The site on ribosome-binding factor A from the Parcubacteria group poses a mixed chemical problem. Its strands, helical surface and loops set hydrophobic side chains beside charged and polar groups, so a binder has to cover greasy surface while compensating any polar group it takes away from water.

The target sequence is: MQFQRILRVNELLRKELSRIVLESVELPESVFVTIAQAVSSPDLQHAKIYVTIIPEERSQQALAVLSKNIFEIQQKLNKRLVMRPIPKIEFVMI

The starting binder is a nanobody (VHH): QVQLQESGGGLVQAGGSLRLSCAASGSITNPEMMGWYRQAPGKQREFVAISDEVRTMYAGSVKGRFTISRDNAKNTVYLQMNSLEPEDTAVYYCNVLYGIVQYWGQGTQVTVSA

The two are predicted to dock like this:
């Protein structure tokens, strides 16, 4: 098997969370959040979701909003993905 | 190695148009974000336009006049600049996020004369 499941899961997380954050998280119009990379643990129980936020001076505020909404974001992620288990996410600044 | 090649700058009269290009080369495939910043003489570098997979955002000062676009097959971003004003005079820099690393071009000069 030339294919690694973890790498496919990471890319799936990145794509789905990009849409979920855009559609579901209230952020100021002047704030731009990009999901850069997802990194899952080998057992797929946890994943770090690396983000960049522009402008930098608003980055801690935006990260706090993401973290405060993490339960709702996780639930939306769980509904979009057919796999089980689904990694428990946390947002991390690059 | 990632390399960014900017082109399309130059001298133009107020009300005119220019199109900037930034080609990302090397081992880049599908960068997460591409965009443009600018720096006028004596000022700090400021955001102009950025685009990622899901949205595009413009600085208020260029909204409606500038349009960013991407050709993902060529890993190239474009900035169409219309209705140019003297205050748009600056060095324009391409910016790319690839993986978790940001890359910057060397800049291309845009000069708008009255």

Numbering runs sequentially along each chain, not by an antibody scheme. Edits are always to the binder, whose three binding loops are CDR1 to CDR3. In each round, a script edits the working design, the best one so far. Every structure and outcome here reflects a computed view of the interface, not a laboratory measurement.

## Round 1: R55S and I100F

Problem: Binder R55 lies against target L22 and F32 and hydrogen-bonds to the backbone of target E29 and V31, while binder I100 meets target Q37 and I94. What do R55S and I100F do together?

Solution: Predicted binding is greatly reduced, and both edits are dropped. The variant has no reliable placement on the target. Serine is probably too short for arginine's backbone bonds, but the bulkier phenylalanine may share the blame.

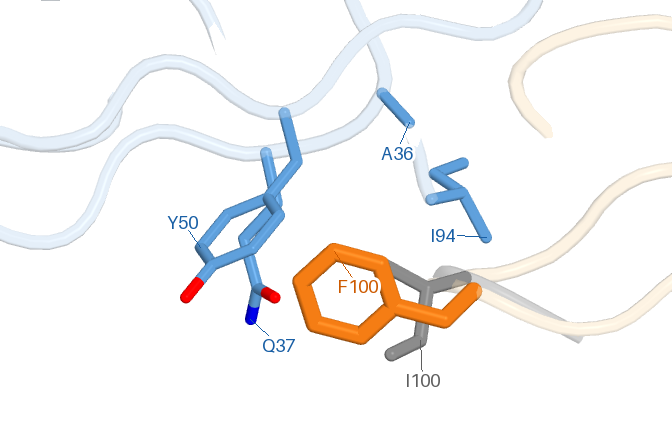
I100F is overlaid on the earlier pose near target A36, Q37, Y50 and I94, with the old side chain gray, the new one orange and target residues blue. Dashes in these pictures mark polar contacts in a single prediction; the description keeps to bonds found in a majority of the models.

## Round 2: L97G

Problem: Binder L97, in CDR3, rests on target T52. What follows when L97G removes its side chain?

Solution: The variant underperforms in silico, so leucine stays. Its bound position is uncertain. Glycine may both sacrifice packing and loosen the loop.

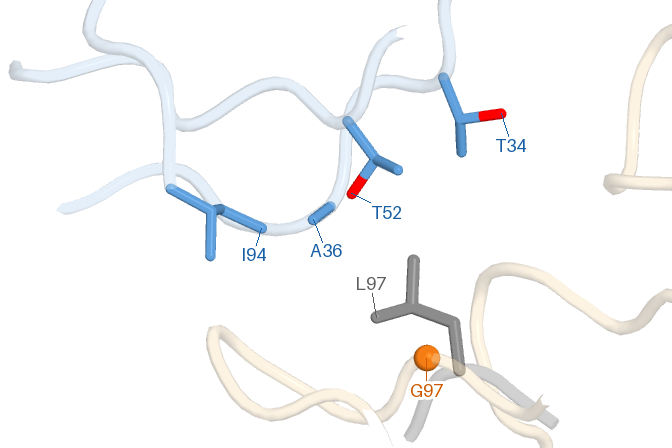
L97G is shown with target T34, A36, T52 and I94.

## Round 3: M57F

Problem: Binder M57, in CDR2, contacts target S30 and F32. How does the aromatic replacement M57F fare?

Solution: Predicted binding is reduced, and methionine is retained. No dependable pose emerges, perhaps because a rigid ring cannot follow the surface as a flexible chain can.

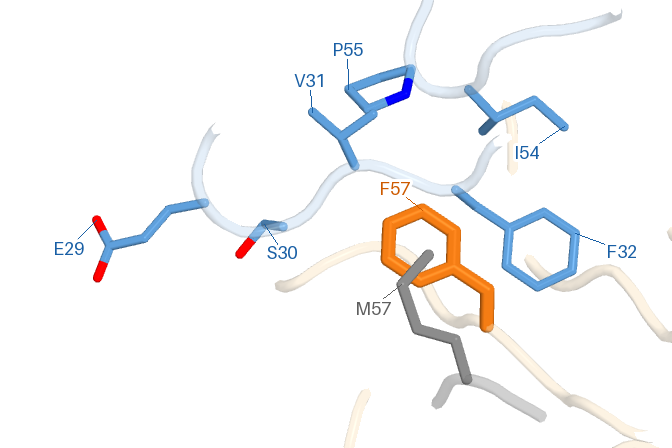
M57F appears beside target E29, S30, V31, F32, I54 and P55.

## Round 4: E32H

Problem: Binder E32, in CDR1, sits against target A36. What is the effect of E32H?

Solution: Predicted binding is essentially unchanged, and the edit is not adopted. Histidine leans on target R14 instead, while binder V54 picks up target R19 and binder M57 picks up target V31. Added contacts need not make a better design.

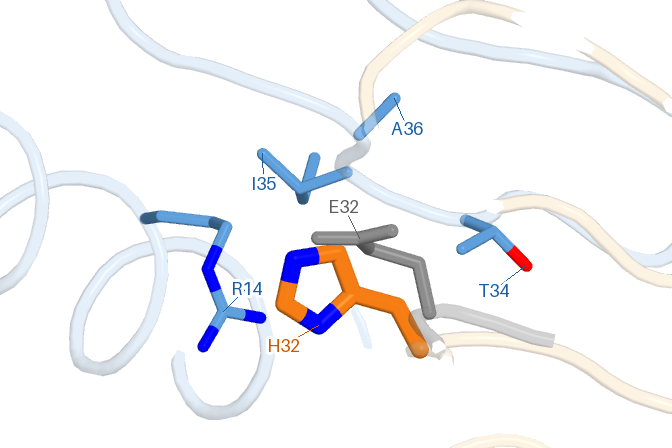
E32H is drawn with target R14, T34, I35 and A36.

## Round 5: I50D

Problem: Binder I50, in CDR2, presses against target F32 and I54. What happens when I50D puts a charge there?

Solution: The variant underperforms badly in silico and is discarded. It cannot be placed with confidence. Aspartate would likely have to shed water beside two hydrophobic side chains that offer its charge nothing in return.

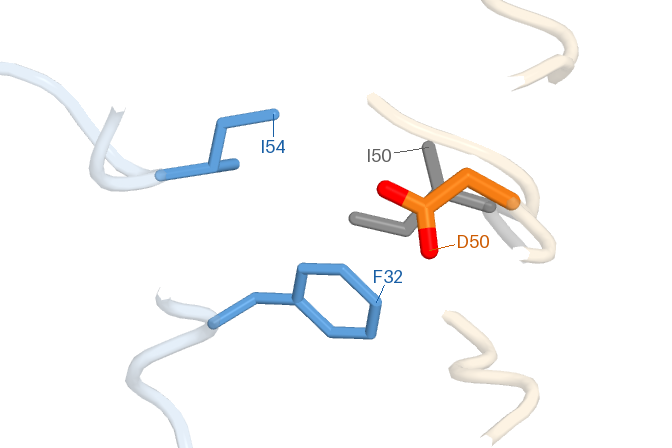
I50D is superimposed on the earlier pose beside target F32 and I54.

## Round 6: I28L

Problem: Binder I28, in CDR1, has no consistent contact with the target. Does switching to its isomer through I28L matter?

Solution: Predicted binding is improved, and I28L enters the working design. Leucine has no regular target partner either, so contacts do not explain the gain. An effect on loop shape is possible.

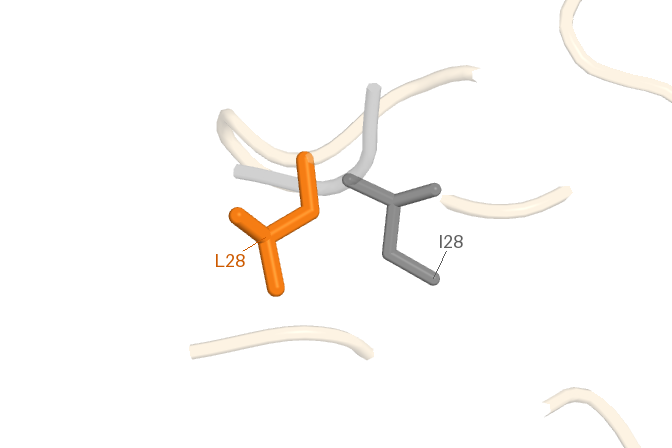
I28L is shown with no target residue near enough to draw.

## Round 7: E32Q

Problem: Binder E32 now only grazes target R14, T34 and A36. What comes of neutralizing it with E32Q?

Solution: This variant outperforms the working design in silico and replaces it. Glutamine settles against target A36. A neutral amide may sit more comfortably than a carboxylate beside that small nonpolar side chain.

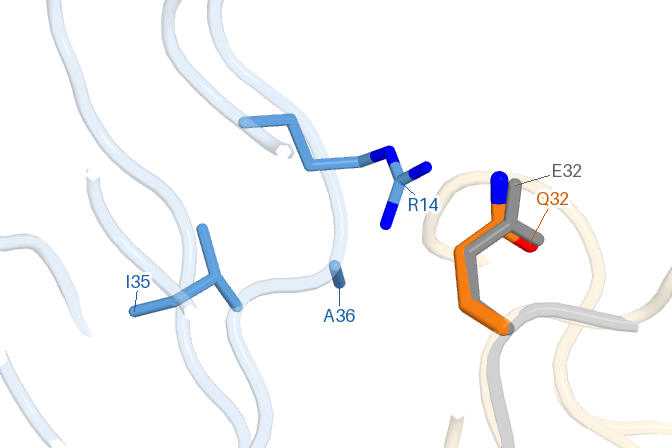
E32Q appears with target R14, I35 and A36.

## Round 8: Q32Y and E53Y

Problem: Binder Q32 touches target A36, and binder E53, in CDR2, forms a salt bridge with target R14. How do Q32Y and E53Y perform?

Solution: Predicted binding is sharply reduced, and neither edit is kept. The complex has no trustworthy pose. Tyrosine cannot supply the salt bridge's negative charge, and two large rings may crowd the site, but the effects cannot be separated.

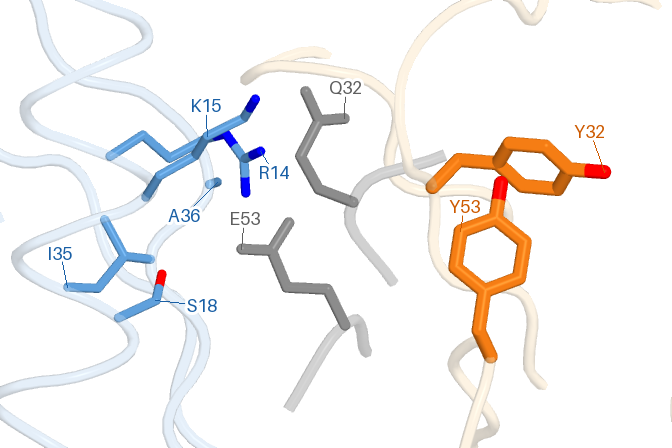
Q32Y and E53Y are shown near target R14, K15, S18, I35 and A36.

## Round 9: V54R and T56L

Problem: In CDR2, binder V54 nestles against the target's helical S18, R19 and L22, while binder T56 skims target F32. What results from V54R with T56L?

Solution: The pair underperforms by a wide margin in silico and is rejected. Binder R54 keeps valine's partners and hydrogen-bonds to the backbone of target K15, but lies close to the positive target R19. Binder L56 still only skims target F32. New contacts also form from binder Q32, F47 and L97 to target A36, I54 and T52, respectively. Charge repulsion or the loss of valine's compact fit may outweigh these gains, though T56L could contribute.

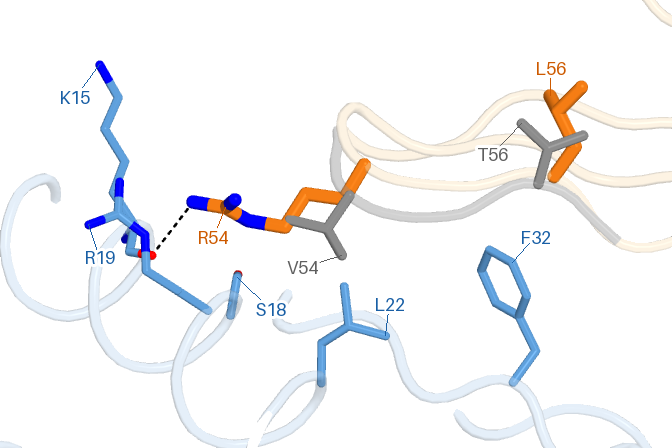
V54R and T56L are drawn with target K15, S18, R19, L22 and F32.

## Round 10: V54E

Problem: With binder V54 still against target S18, R19 and L22, what does the negative charge of V54E do?

Solution: Predicted binding is reduced, so valine remains. Glutamate contacts target S18 and L22 and forms a salt bridge with target R19, while binder F47 and L97 again reach target I54 and T52. The ion pair probably fails to repay the cost of placing a charge beside leucine.

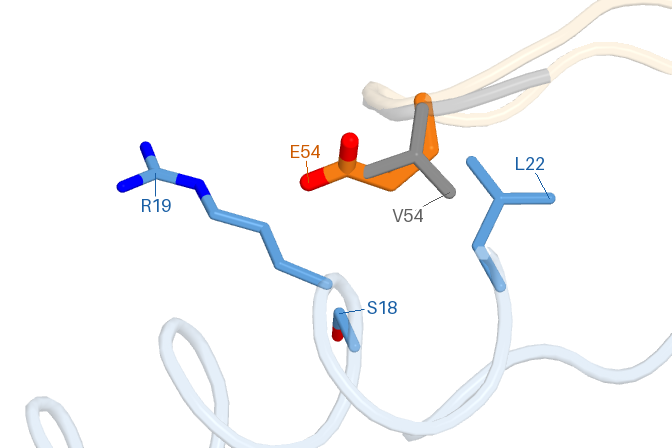
V54E is shown against target S18, R19 and L22.

## Round 11: V54S

Problem: How does the small, uncharged serine of V54S compare with valine against target S18, R19 and L22?

Solution: It underperforms heavily in silico and is set aside. Serine hardly reaches target S18 and L22, and binder D52 loses its packing against target T34. Binder Q32 gains a hydrogen bond to the backbone of target A36, and binder F47 meets target I54. All three replacements at this position are consistent with a preference for a compact hydrophobic side chain.

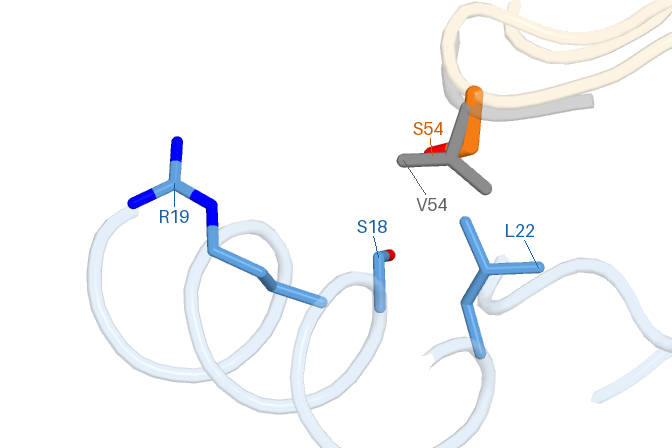
V54S appears next to target S18, R19 and L22.

## Round 12: R55S and I100V

Problem: Binder R55 lies along target L22 and F32 and hydrogen-bonds to the backbone of target V31, while binder I100 contacts target Q37, Y50 and I94. What happens when R55S is paired with I100V?

Solution: Predicted binding is strongly reduced, and the working design stands. No convincing pose is found. R55S is common to this round and round 1, making it the likelier culprit, although it is never tested alone.

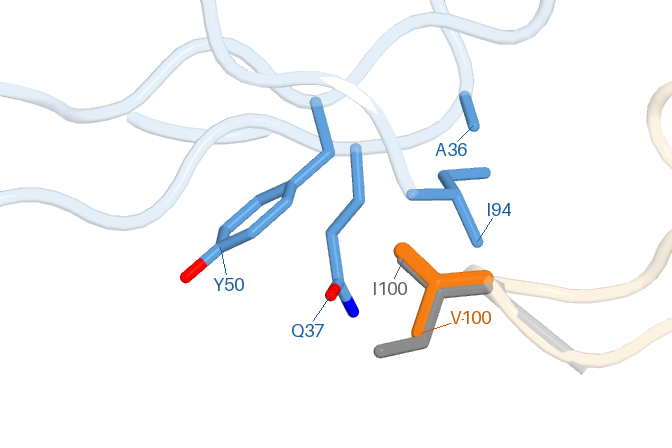
I100V is laid onto the earlier pose near target A36, Q37, Y50 and I94.

## Round 13: P31A and Q102K

Problem: Binder P31, in CDR1, has no lasting target contact, and binder Q102, in CDR3, just brushes target T52. What do P31A and Q102K bring?

Solution: Together they outperform the working design in silico, and both are carried forward. Lysine hydrogen-bonds to target T52, alanine finds no steady partner, and binder M33 loses contact with target I54. The new bond may help, as may freeing CDR1 from proline's constraint, so neither edit earns sole credit.

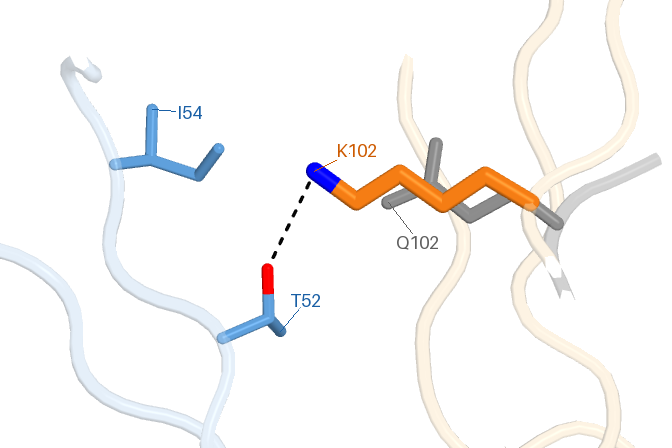
Q102K is drawn with target T52 and I54.

## Round 14: M57Y and L97W

Problem: Binder M57 rests on target S30 and F32, and binder L97 now touches target I94. How does the design respond to M57Y and L97W?

Solution: Predicted binding is much reduced, and both edits are abandoned. The binder's placement becomes unreliable. Tyrosine may share phenylalanine's difficulty in round 3, and tryptophan may be too bulky for its position.

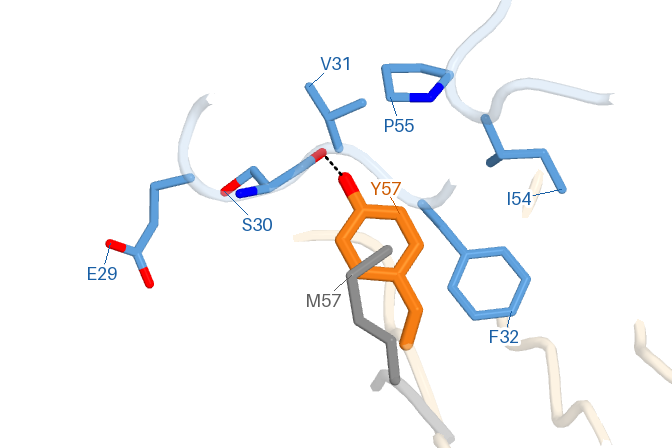
M57Y is shown among target E29, S30, V31, F32, I54 and P55.

## Round 15: M57H

Problem: What does M57H do on its own, putting a smaller, polar ring where methionine meets target S30 and F32?

Solution: In silico it underperforms severely, so methionine stays. Histidine touches the same residues, and contacts alone do not account for the drop. Since every ring tried here accompanies a loss, methionine's flexible, nonpolar chain is plausibly what fits.

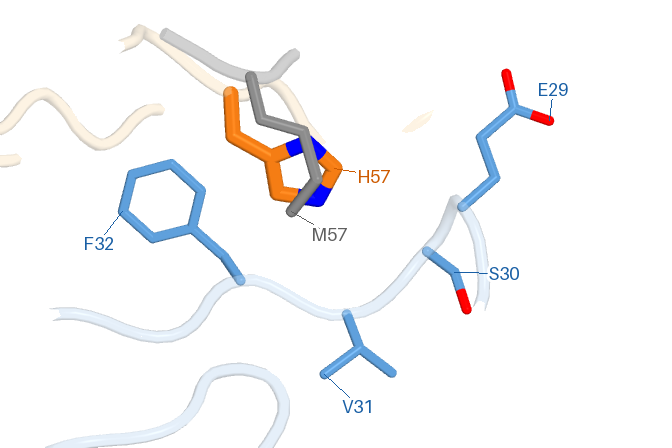
M57H appears with target E29, S30, V31 and F32.

## Round 16: S51R and D52N

Problem: In CDR2, binder S51 lightly touches target F32, while binder D52 lies against target F32 and T34 and hydrogen-bonds to the latter. What is the effect of S51R with D52N?

Solution: Predicted binding is improved, and both edits join the working design. Asparagine keeps the packing against target F32 and the hydrogen bond to target T34, and adds one to the backbone of target V33. Arginine only grazes target F32, and binder M33 regains target I54. Unlike aspartate, asparagine has a side chain that donates hydrogen bonds, which may suit this strand, though S51R could also contribute.

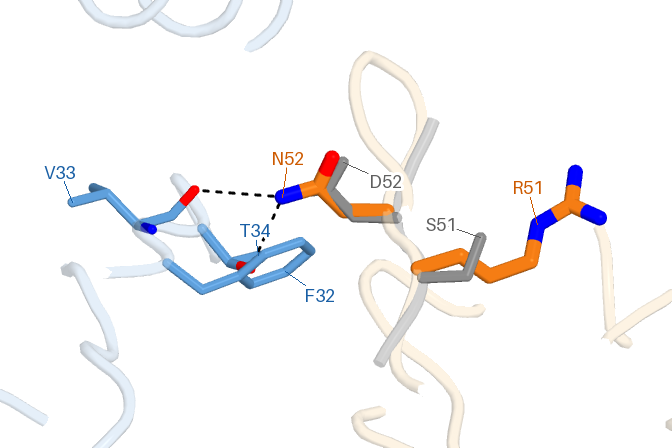
D52N and S51R are shown with target F32, V33 and T34.

## The resulting design

The best design is the one from round 16. It carries I28L, P31A, E32Q, S51R, D52N and Q102K, far outperforms the start in silico, and has a confidently predicted interface.

Its sequence is: QVQLQESGGGLVQAGGSLRLSCAASGSLTNAQMMGWYRQAPGKQREFVAIRNEVRTMYAGSVKGRFTISRDNAKNTVYLQMNSLEPEDTAVYYCNVLYGIVKYWGQGTQVTVSA

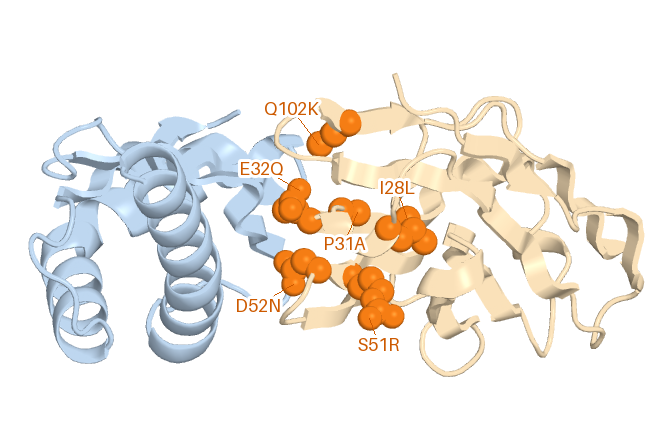
The whole final complex shows the target in pale blue and the binder in pale orange, with side chains that differ from the start as orange spheres.

## What the target wants

The predictions favor a CDR2 that gathers around target F32. Binder I50, helped by M33 from CDR1, gives hydrophobic cover to target F32 and I54, and the flexible binder M57 lies over target S30 and F32. Against the helix, the compact, nonpolar binder V54 is preferred beside target S18 and L22.

Around that core, the favored polar groups have specific partners. Binder N52 hydrogen-bonds to target T34 and the backbone of target V33, binder E53 pairs with target R14, and the long binder R55 reaches the backbone of target E29 and V31. Further along the strands, the best design sets neutral binder Q32 against target A36, binder I100 against target Q37, Y50 and I94, and binder K102 within bonding reach of target T52. Positions without steady contact, such as binder 28, can matter too.

The predictions disfavor aspartate at binder position 50, polar or charged replacements at 54, rings at 57 and glycine at 97. Shortening binder R55 and placing tyrosines at binder 32 and 53 also look costly, though that evidence comes only from paired edits. An extra salt bridge or hydrogen bond is not expected to help when it comes at the price of well-fitted hydrophobic packing.